# Nanobody variants against Thermoplasma elongation factor 1-beta

Target, elongation factor 1-beta from Thermoplasma: MADVLVSFKLLPSDSDVDTSVMESEVKEKLNGVCKINNIEEKDIGFGLKYIHLEVIVEDKEGEVDRIEKVLSMVKGVGEINTENVSLI

Starting nanobody, numbered sequentially along the chain: EVQLVESGGGLVQPGGSLRLSCAASGSDVLILFEAWYRQAPGKGRELVAGINIYGVTTYADSVKGRFTISRDNAKNTLYLQMNSLRPEDTAVYYCAFNVLVYTIGQFGGYWGQGTLVTVSS

Structure prediction before any mutation:
Amino acid sequence: MADVLVSFKLLPSDSDVDTSVMESEVKEKLNGVCKINNIEEKDIGFGLKYIHLEVIVEDKEGEVDRIEKVLSMVKGVGEINTENVSLI
Amino acid sequence: EVQLVESGGGLVQPGGSLRLSCAASGSDVLILFEAWYRQAPGKGRELVAGINIYGVTTYADSVKGRFTISRDNAKNTLYLQMNSLRPEDTAVYYCAFNVLVYTIGQFGGYWGQGTLVTVSS
């Protein structure tokens, strides 16, 4: 059984979103959905932060789309960018 | 790829005004931060003004109240309105964009070639 590591950048929907709260909401929403390999707040500068998220899912069709859909439902999440998908 | 072309520089007397423009072209990026930097002879490049993806602006203390950054999304153009110009504002002015490149999920930076502003009597 092959697993896949998927990495995301999650940007807040606006300047009023507290990224530490957004991170907690992501953890809660993904509980029981997939394994979180890493999640951390990153500073871009210029008043901007994002969440770096790594998850582990089964290597099967539609898994990345499923996770993106769940992430899109977290309040405060704006842009979701999938940066890497690696077999592990 | 993003290309940035500055215009609007020139020679102006102290107390005068200029408006700099930065026309942007390119695709497949999310623009996170847009800024004007300047570099005077023999000095390092410094941030003058910036505007982030949410519209939050920042200004160097030396230009607050005199310069205004703005963006025309319809024209894909960044502006710097410079009023009450002083000899110490003399520099090459650069526009710069910090982006997220969608296809690789990585941050990138782009610079224009610069436009010279000379404030002298």

All structures here are computed, and every gain, loss or tie in binding is a prediction rather than a measurement.

## L30T/Y54R/G105R

The nanobody's Leu30 (CDR1) rests against target Glu79, Tyr54 (CDR2) hydrogen-bonds to the target's Pro12 backbone and touches Pro12, Asp14, Ser15 and Leu48, and the Gly105 backbone (CDR3) hydrogen-bonds to target Lys9. What does L30T/Y54R/G105R do?

Result: Predicted binding is far weaker, and the starting design stays. No reliable complex emerges. Three contact sites change together, so none can be singled out.

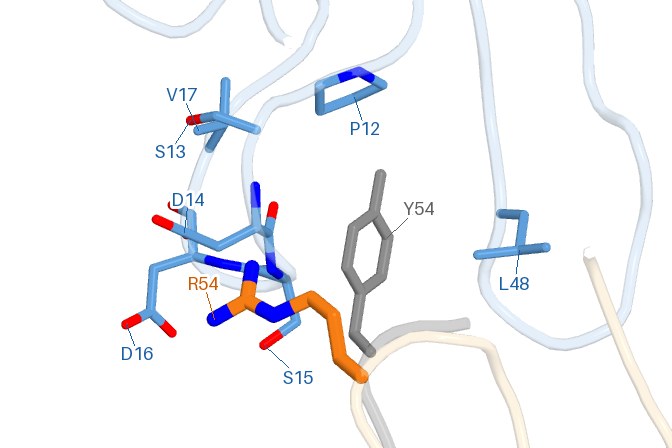
Y54R on the earlier design's pose near target Pro12, Asp14 and Leu48, with the old side chain gray, the new one orange and target residues blue. The close-ups each come from a single predicted structure, whose polar contacts are dashed; the text goes by what most predictions agree on, which may be fewer bonds.

## L100F

Leu100 in CDR3 lies against target Lys9 and Asn81. How does the larger, aromatic side chain of L100F fare?

Result: The substitution is predicted to impair binding and is dropped. Phe100 keeps the same partners and nanobody Tyr102 settles against Asn81, but Gly105 loses its backbone hydrogen bond to Lys9. The ring may nudge the loop out of position.

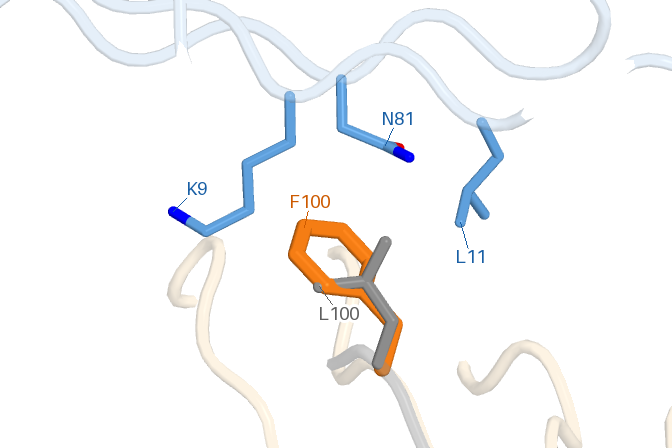
L100F beside target Lys9, Leu11 and Asn81.

## L32F/Y54N/G105T

Leu32 in CDR1 touches target Ile44, Tyr54 covers the target loop from Pro12 to Ser15, and Gly105 bonds to target Lys9. What follows from L32F/Y54N/G105T?

Result: Predicted binding falls sharply, and the variant is set aside. Its placement on the target is uncertain. Asparagine would cover much less surface than tyrosine, though the other substitutions could matter as much.

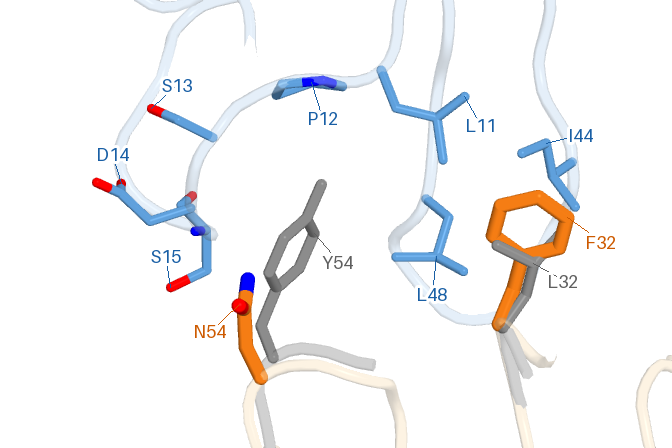
Y54N and L32F on the earlier pose, with target Leu11, Pro12, Ile44 and Leu48.

## Y54K/Y102H/G105A

Alongside Tyr54 at the target's Pro12 loop and Gly105 at its Lys9, Tyr102 in CDR3 grazes target Glu79 and Asn81. What is the effect of Y54K/Y102H/G105A?

Result: This variant is predicted to impair binding severely, leaving the starting design ahead. There is no dependable pose to inspect. Losing the Tyr54 ring is again a plausible cause, but Gly105 has also changed each time.

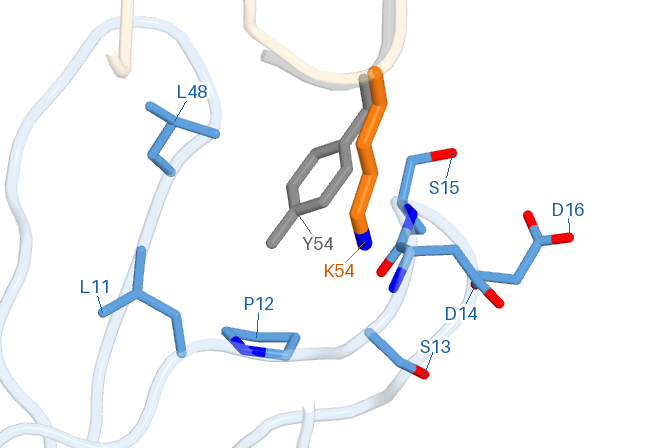
Y54K on the earlier pose, near target Pro12, Asp14, Ser15 and Leu48.

## L32H

Nanobody Leu32 makes a nonpolar contact with target Ile44. What happens with L32H alone?

Result: Predicted binding is much weaker, so leucine stays. This single substitution leaves no trustworthy pose. A polar imidazole probably suits the hydrophobic surroundings poorly, and its flat shape may also fit badly.

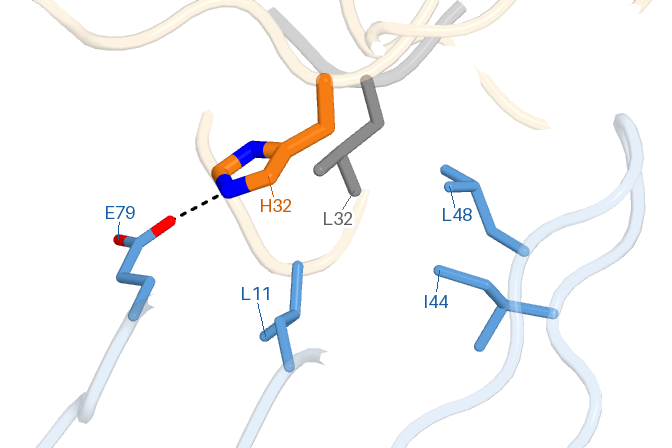
L32H among target Leu11, Ile44, Leu48 and Glu79.

## T58F

Thr58 in CDR2 has no consistent contact with the target. What does T58F change?

Result: It is predicted to improve binding, and this variant becomes the best design so far. Phe58 reaches target Phe46, which nanobody Phe33 already touches, while nanobody Ile53 leaves target Leu48. Burying more of the Phe46 ring against another aromatic side chain likely outweighs that loss.

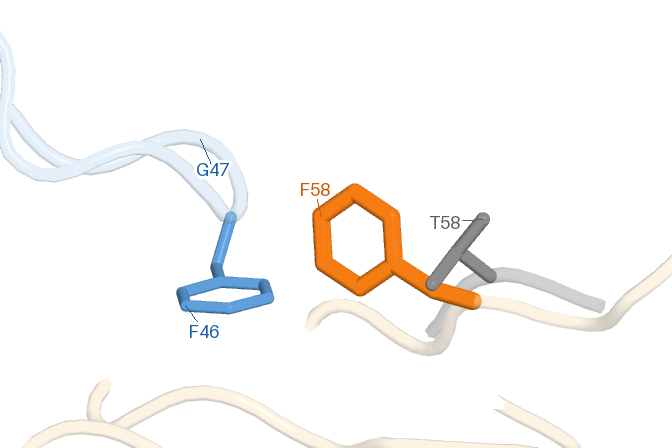
T58F next to target Phe46 and Gly47.

## I31P/T103V/G105S

Ile31 in CDR1 and Thr103 in CDR3 make no lasting target contact, while the Gly105 backbone bonds to target Lys9. How does I31P/T103V/G105S compare with the T58F design?

Result: Predicted binding weakens, and the variant is not kept. The nanobody shifts: Val103 brushes target Ile44, and Pro31 and Ser105 have no steady partner. Nanobody Leu47 gains target Phe46, but Leu100 loses target Asn81 and Phe107 loses target Ile44 and Tyr50. The loosened CDR3 probably accounts for the decline.

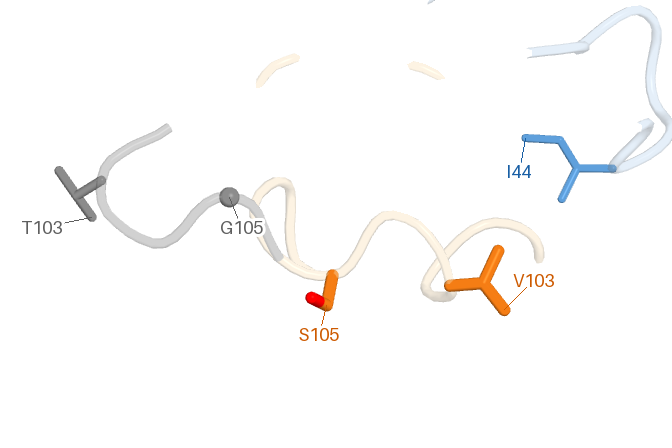
G105S and T103V near target Ile44, with the old nanobody overlaid on the new pose.

## L100F/G105F/F107Y

In CDR3, Leu100 touches target Lys9 and Asn81, Gly105 bonds to Lys9, and Phe107 sits against target Lys9, Ile44 and Tyr50. What comes of L100F/G105F/F107Y?

Result: The combination is predicted to impair binding, so the T58F design stands. Phe100 adds target Leu11, Phe105 moves to Ile44, and Tyr107 trades its old partners for target Phe46. Nanobody Leu32 gains Leu11, Leu47 gains Phe46, and the Tyr102 backbone now bonds to Lys9. The extra bulk seems to force a less favorable loop arrangement despite these new contacts.

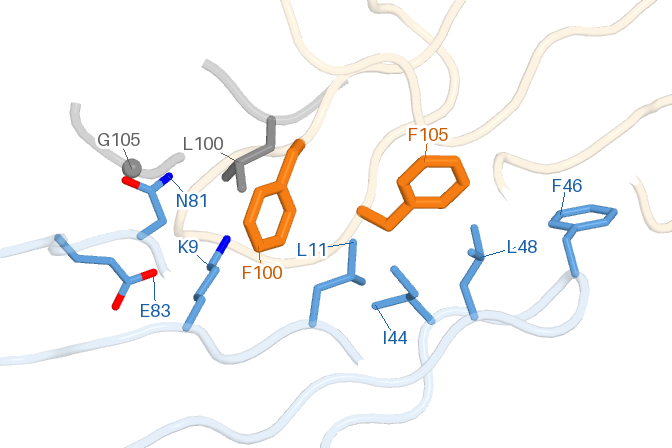
L100F and G105F with target Lys9, Leu11, Ile44 and Asn81.

## Y54L

Nanobody Tyr54 spans target Pro12 through Ser15 and Leu48, and hydrogen-bonds to the Pro12 backbone. How does an aliphatic side chain perform in Y54L?

Result: Predicted binding is weaker, and tyrosine is retained. Leu54 still touches Asp14, Ser15 and Leu48, and nanobody Ile53 regains Leu48, but the Pro12 and Ser13 contacts vanish along with the hydrogen bond. Leucine apparently supplies some of the packing while lacking tyrosine's reach and hydroxyl.

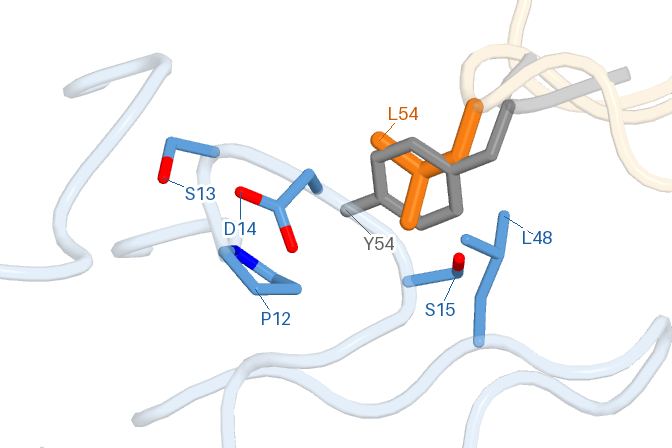
Y54L against target Pro12 to Ser15 and Leu48.

## E34Q/N98L/G105S

Glu34 in CDR1 has no regular target partner, Asn98 in CDR3 skims target Phe46, and Gly105 bonds to target Lys9 through its backbone. What does E34Q/N98L/G105S bring?

Result: Predicted binding is stronger, and all three substitutions join T58F in the best design so far. Gln34 makes no steady contact, and Leu98 lightly touches target Ile44. Ser105 keeps the backbone bond, adds hydrogen bonds to target Lys9 and Asn81, and rests against target Glu83. A small hydroxyl suits this polar patch, but G105S also appeared in a variant predicted to bind more weakly, so its companions may matter.

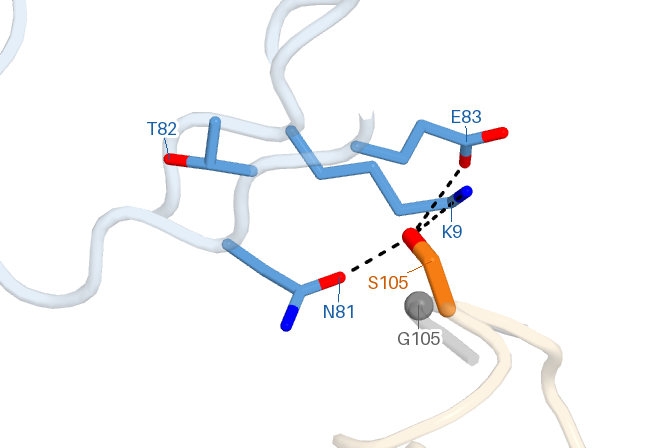
G105S with target Lys9, Asn81, Thr82 and Glu83.

## I31P/I104S/G109D

Ile31 in CDR1, and Ile104 and Gly109 in CDR3, all lack stable target contacts. What is the outcome of I31P/I104S/G109D?

Result: Predicted binding is about the same, and the substitutions are not adopted. None of the new residues engages the target, which likely explains the tolerance. Nanobody Ser105 loses its side-chain bond to target Lys9 at no evident cost.

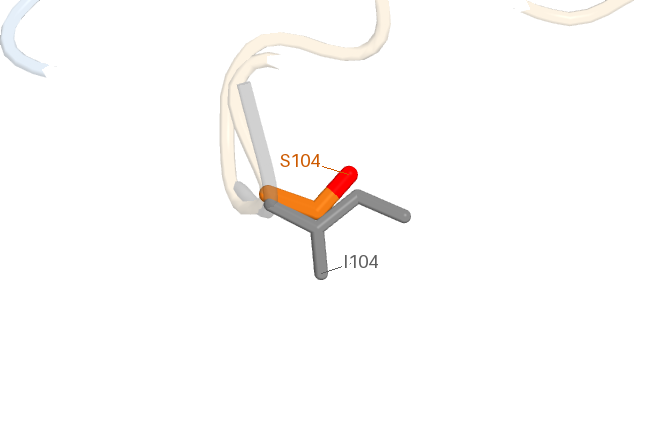
I104S, with no target residue near enough to draw.

## L100H

Nanobody Leu100 lies on target Lys9 and Asn81, close to the Ser105 site. How does L100H affect the design?

Result: Histidine is predicted to impair binding and is discarded. It touches the same residues, but nanobody Tyr102 loses a backbone bond to Asn81, and Ser105 exchanges its side-chain bonds to Lys9 and Asn81 for one to the target's Thr82 backbone. As with phenylalanine, a ring here appears to disturb neighboring hydrogen bonds.

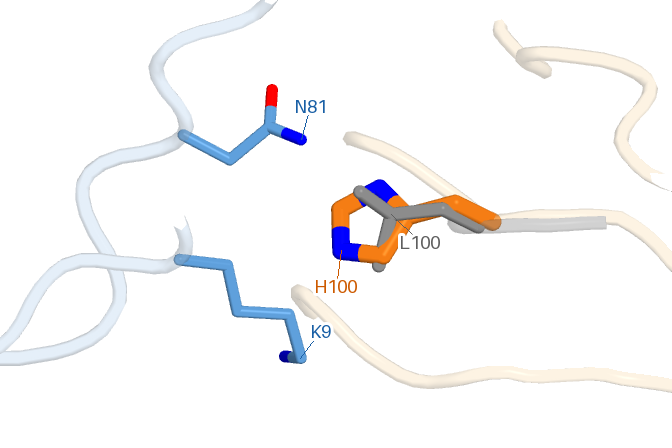
L100H beside target Lys9 and Asn81.

## L32F/V56A/S105R

Leu32 now lightly touches target Leu11, Ile44 and Leu48, Val56 in CDR2 grazes target Ser15, and Ser105 bonds to target Lys9 and Asn81. Where does L32F/V56A/S105R lead?

Result: A large loss of binding is predicted, and the variant is rejected. Phe32 leans on Leu11, but Ala56 and Arg105 hold no contact, and nanobody Tyr102 loses its bond to Asn81. Arginine may be too long for the serine's site and unwelcome beside the positive Lys9, though its role is not isolated.

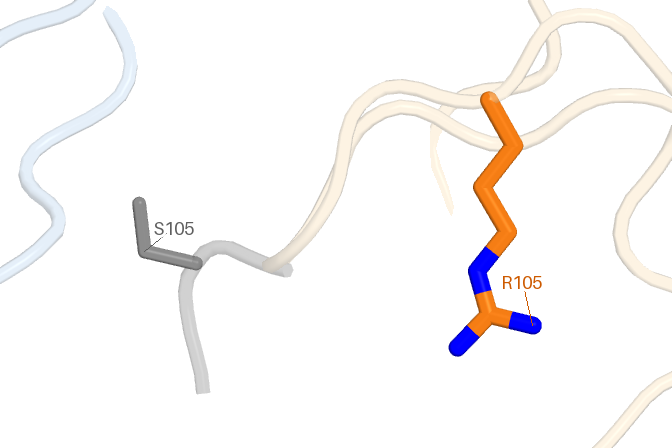
S105R, with the old nanobody overlaid on the new pose and no target residue in drawing range.

## T103V

Nanobody Thr103 has no persistent contact with the target. What does exchanging its hydroxyl for a methyl, T103V, do?

Result: Predicted binding is essentially unchanged, so threonine remains. Val103 likewise finds no partner, suggesting that this similarly shaped side chain contributes little to the interface.

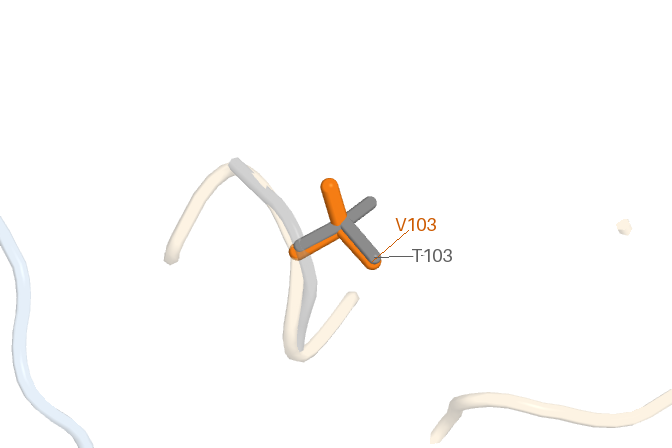
T103V, with no target residue close enough to show.

## V101D

Val101 in CDR3 makes no steady target contact. What happens when V101D places a negative charge there?

Result: The variant is predicted to preserve binding and is not carried forward. Asp101 stays clear of the target. Nanobody Leu100 and the Ser105 side chain let go of target Lys9, and Tyr102 loses its bond to target Asn81, while Leu47 gains target Phe46 and Ser105 bonds to the target's Thr82 backbone. These changes may offset one another.

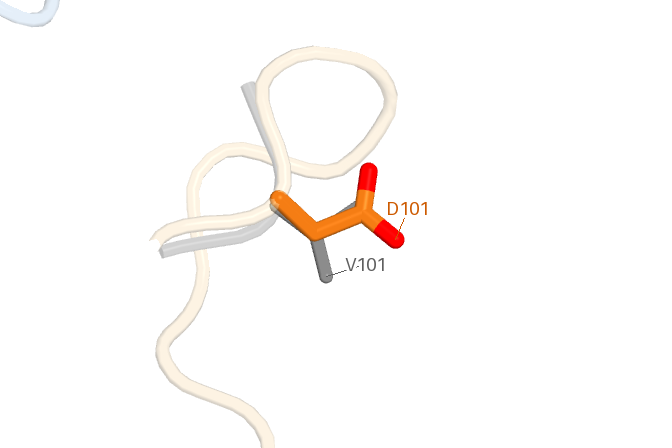
V101D, with no target residue within drawing range.

## L30N/L98F/S105T

Nanobody Leu30 rests on target Glu79, Leu98 brushes target Ile44, and Ser105 bonds to target Lys9 and Asn81. How does L30N/L98F/S105T turn out?

Result: Predicted binding drops steeply, and the best design so far is unchanged. Asn30 only skims Glu79 and Asn81, while Phe98 and Thr105 have no stable partner. Nanobody Tyr102 loses its Asn81 bond and Phe107 leaves target Lys9 and Tyr50, although Leu47 gains target Phe46 and Ile53 gains target Leu48. Added bulk at 98 or 105 may dislodge CDR3.

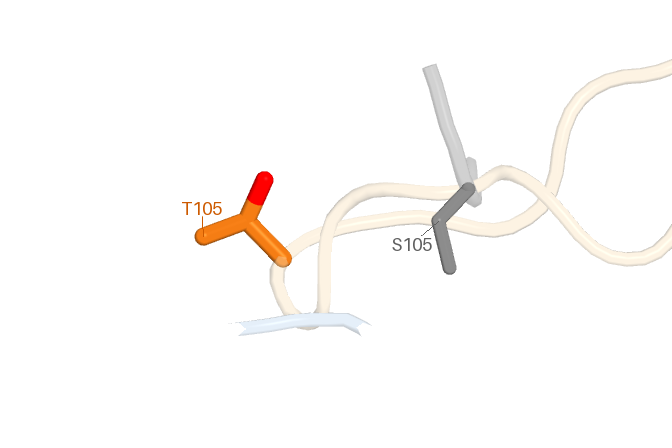
S105T, with the old nanobody overlaid on the new pose and no target residue near enough to appear.

## N52K/Y54Q/F58W

In CDR2, Asn52 hydrogen-bonds to the target's Phe46 backbone and touches its Leu48, Tyr54 covers the target's Pro12 loop, and Phe58 lies against Phe46. What does N52K/Y54Q/F58W do?

Result: It is predicted to impair binding greatly and is left behind. No credible pose is found. All of CDR2's main contact residues change at once, so their effects cannot be separated.

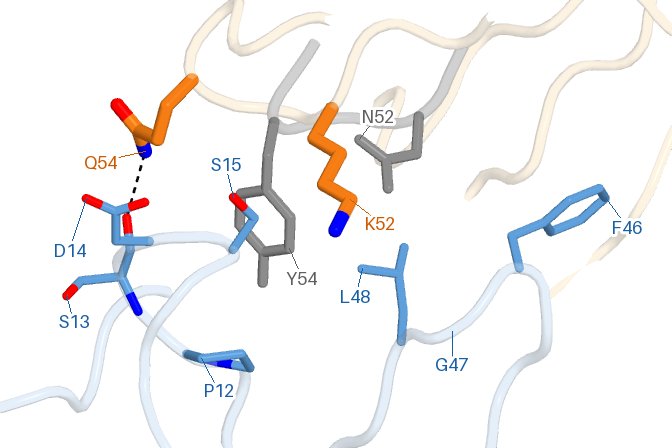
Y54Q and N52K with target Pro12 to Ser15, Phe46 and Leu48.

## Y54R

Nanobody Tyr54 bonds to the target's Pro12 backbone and lies along a loop containing the acidic Asp14. What is the effect of Y54R by itself?

Result: Predicted binding is far weaker, and tyrosine stays. The complex can no longer be modelled with confidence. Any attraction to Asp14 apparently fails to replace the ring's fit over Pro12 and Leu48, which agrees with the milder decline for nonpolar leucine.

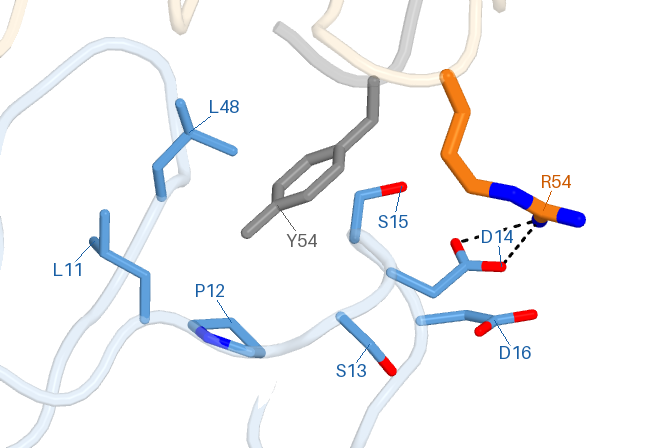
Y54R near target Pro12, Asp14, Asp16 and Leu48.

## F33R/S105P/F107W

Phe33 in CDR1 touches target Phe46, Ser105 bonds to target Lys9 and Asn81, and Phe107 sits against target Lys9, Ile44 and Tyr50. How does F33R/S105P/F107W compare?

Result: The set is predicted to impair binding heavily and is not kept. Arg33 touches Phe46 and target Leu48 and bonds to the Ile44 backbone, Trp107 keeps the old partners, and nanobody Ala35 and Leu47 gain Phe46. However, Pro105 only grazes target Asn81 to Glu83, Leu100 leaves Lys9, and Tyr102 loses its Asn81 bond. Proline lacks both a hydroxyl and a backbone NH, a plausible cause, though arginine on a hydrophobic patch may contribute.

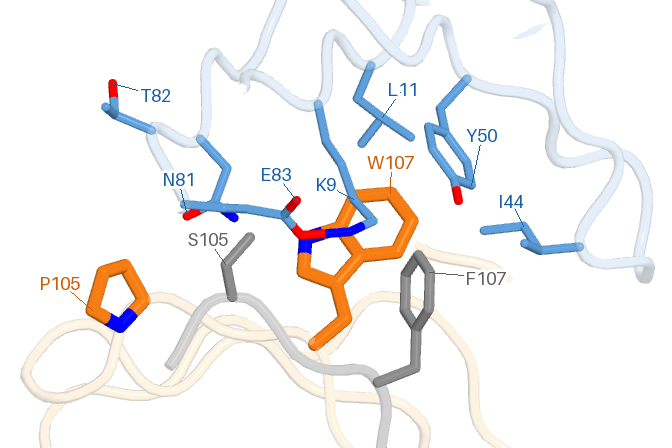
F107W and S105P with target Lys9, Ile44, Tyr50 and Asn81.

## What the target asks of a binder

The best design overall carries E34Q/T58F/N98L/G105S. It is predicted to bind more strongly than the starting nanobody, with a confidently modelled interface.

Final sequence: EVQLVESGGGLVQPGGSLRLSCAASGSDVLILFQAWYRQAPGKGRELVAGINIYGVTFYADSVKGRFTISRDNAKNTLYLQMNSLRPEDTAVYYCAFLVLVYTISQFGGYWGQGTLVTVSS

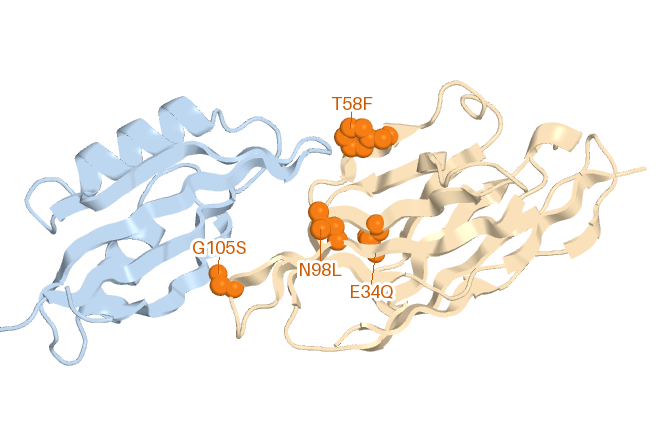
The whole final complex, with the target pale blue, the nanobody pale orange and side chains that differ from the start as orange spheres.

The predictions favor aromatic cover for target Phe46, supplied by nanobody Phe33 and Phe58, with Asn52 bonding to its backbone. They favor tyrosine at nanobody position 54, where it both packs and hydrogen-bonds along the target's Pro12 loop, and leucine over histidine at position 32, beside target Ile44.

On the target's strands, the favored arrangement has nanobody Leu100 against Lys9 and Asn81, Phe107 against Lys9, Ile44 and Tyr50, and Leu30 against Glu79. The nanobody's Tyr102 backbone and a small Ser105 provide the hydrogen bonds there, although serine's predicted benefit appears only together with Gln34 and Leu98.

The predictions argue against arginine or leucine at nanobody position 54 and against the rings tried at 100. Every variant with anything other than glycine or serine at 105 also fares worse, always alongside other substitutions. The changes tried at 31, 101, 103, 104 and 109, away from the interface, can be tolerated but bring no predicted gain.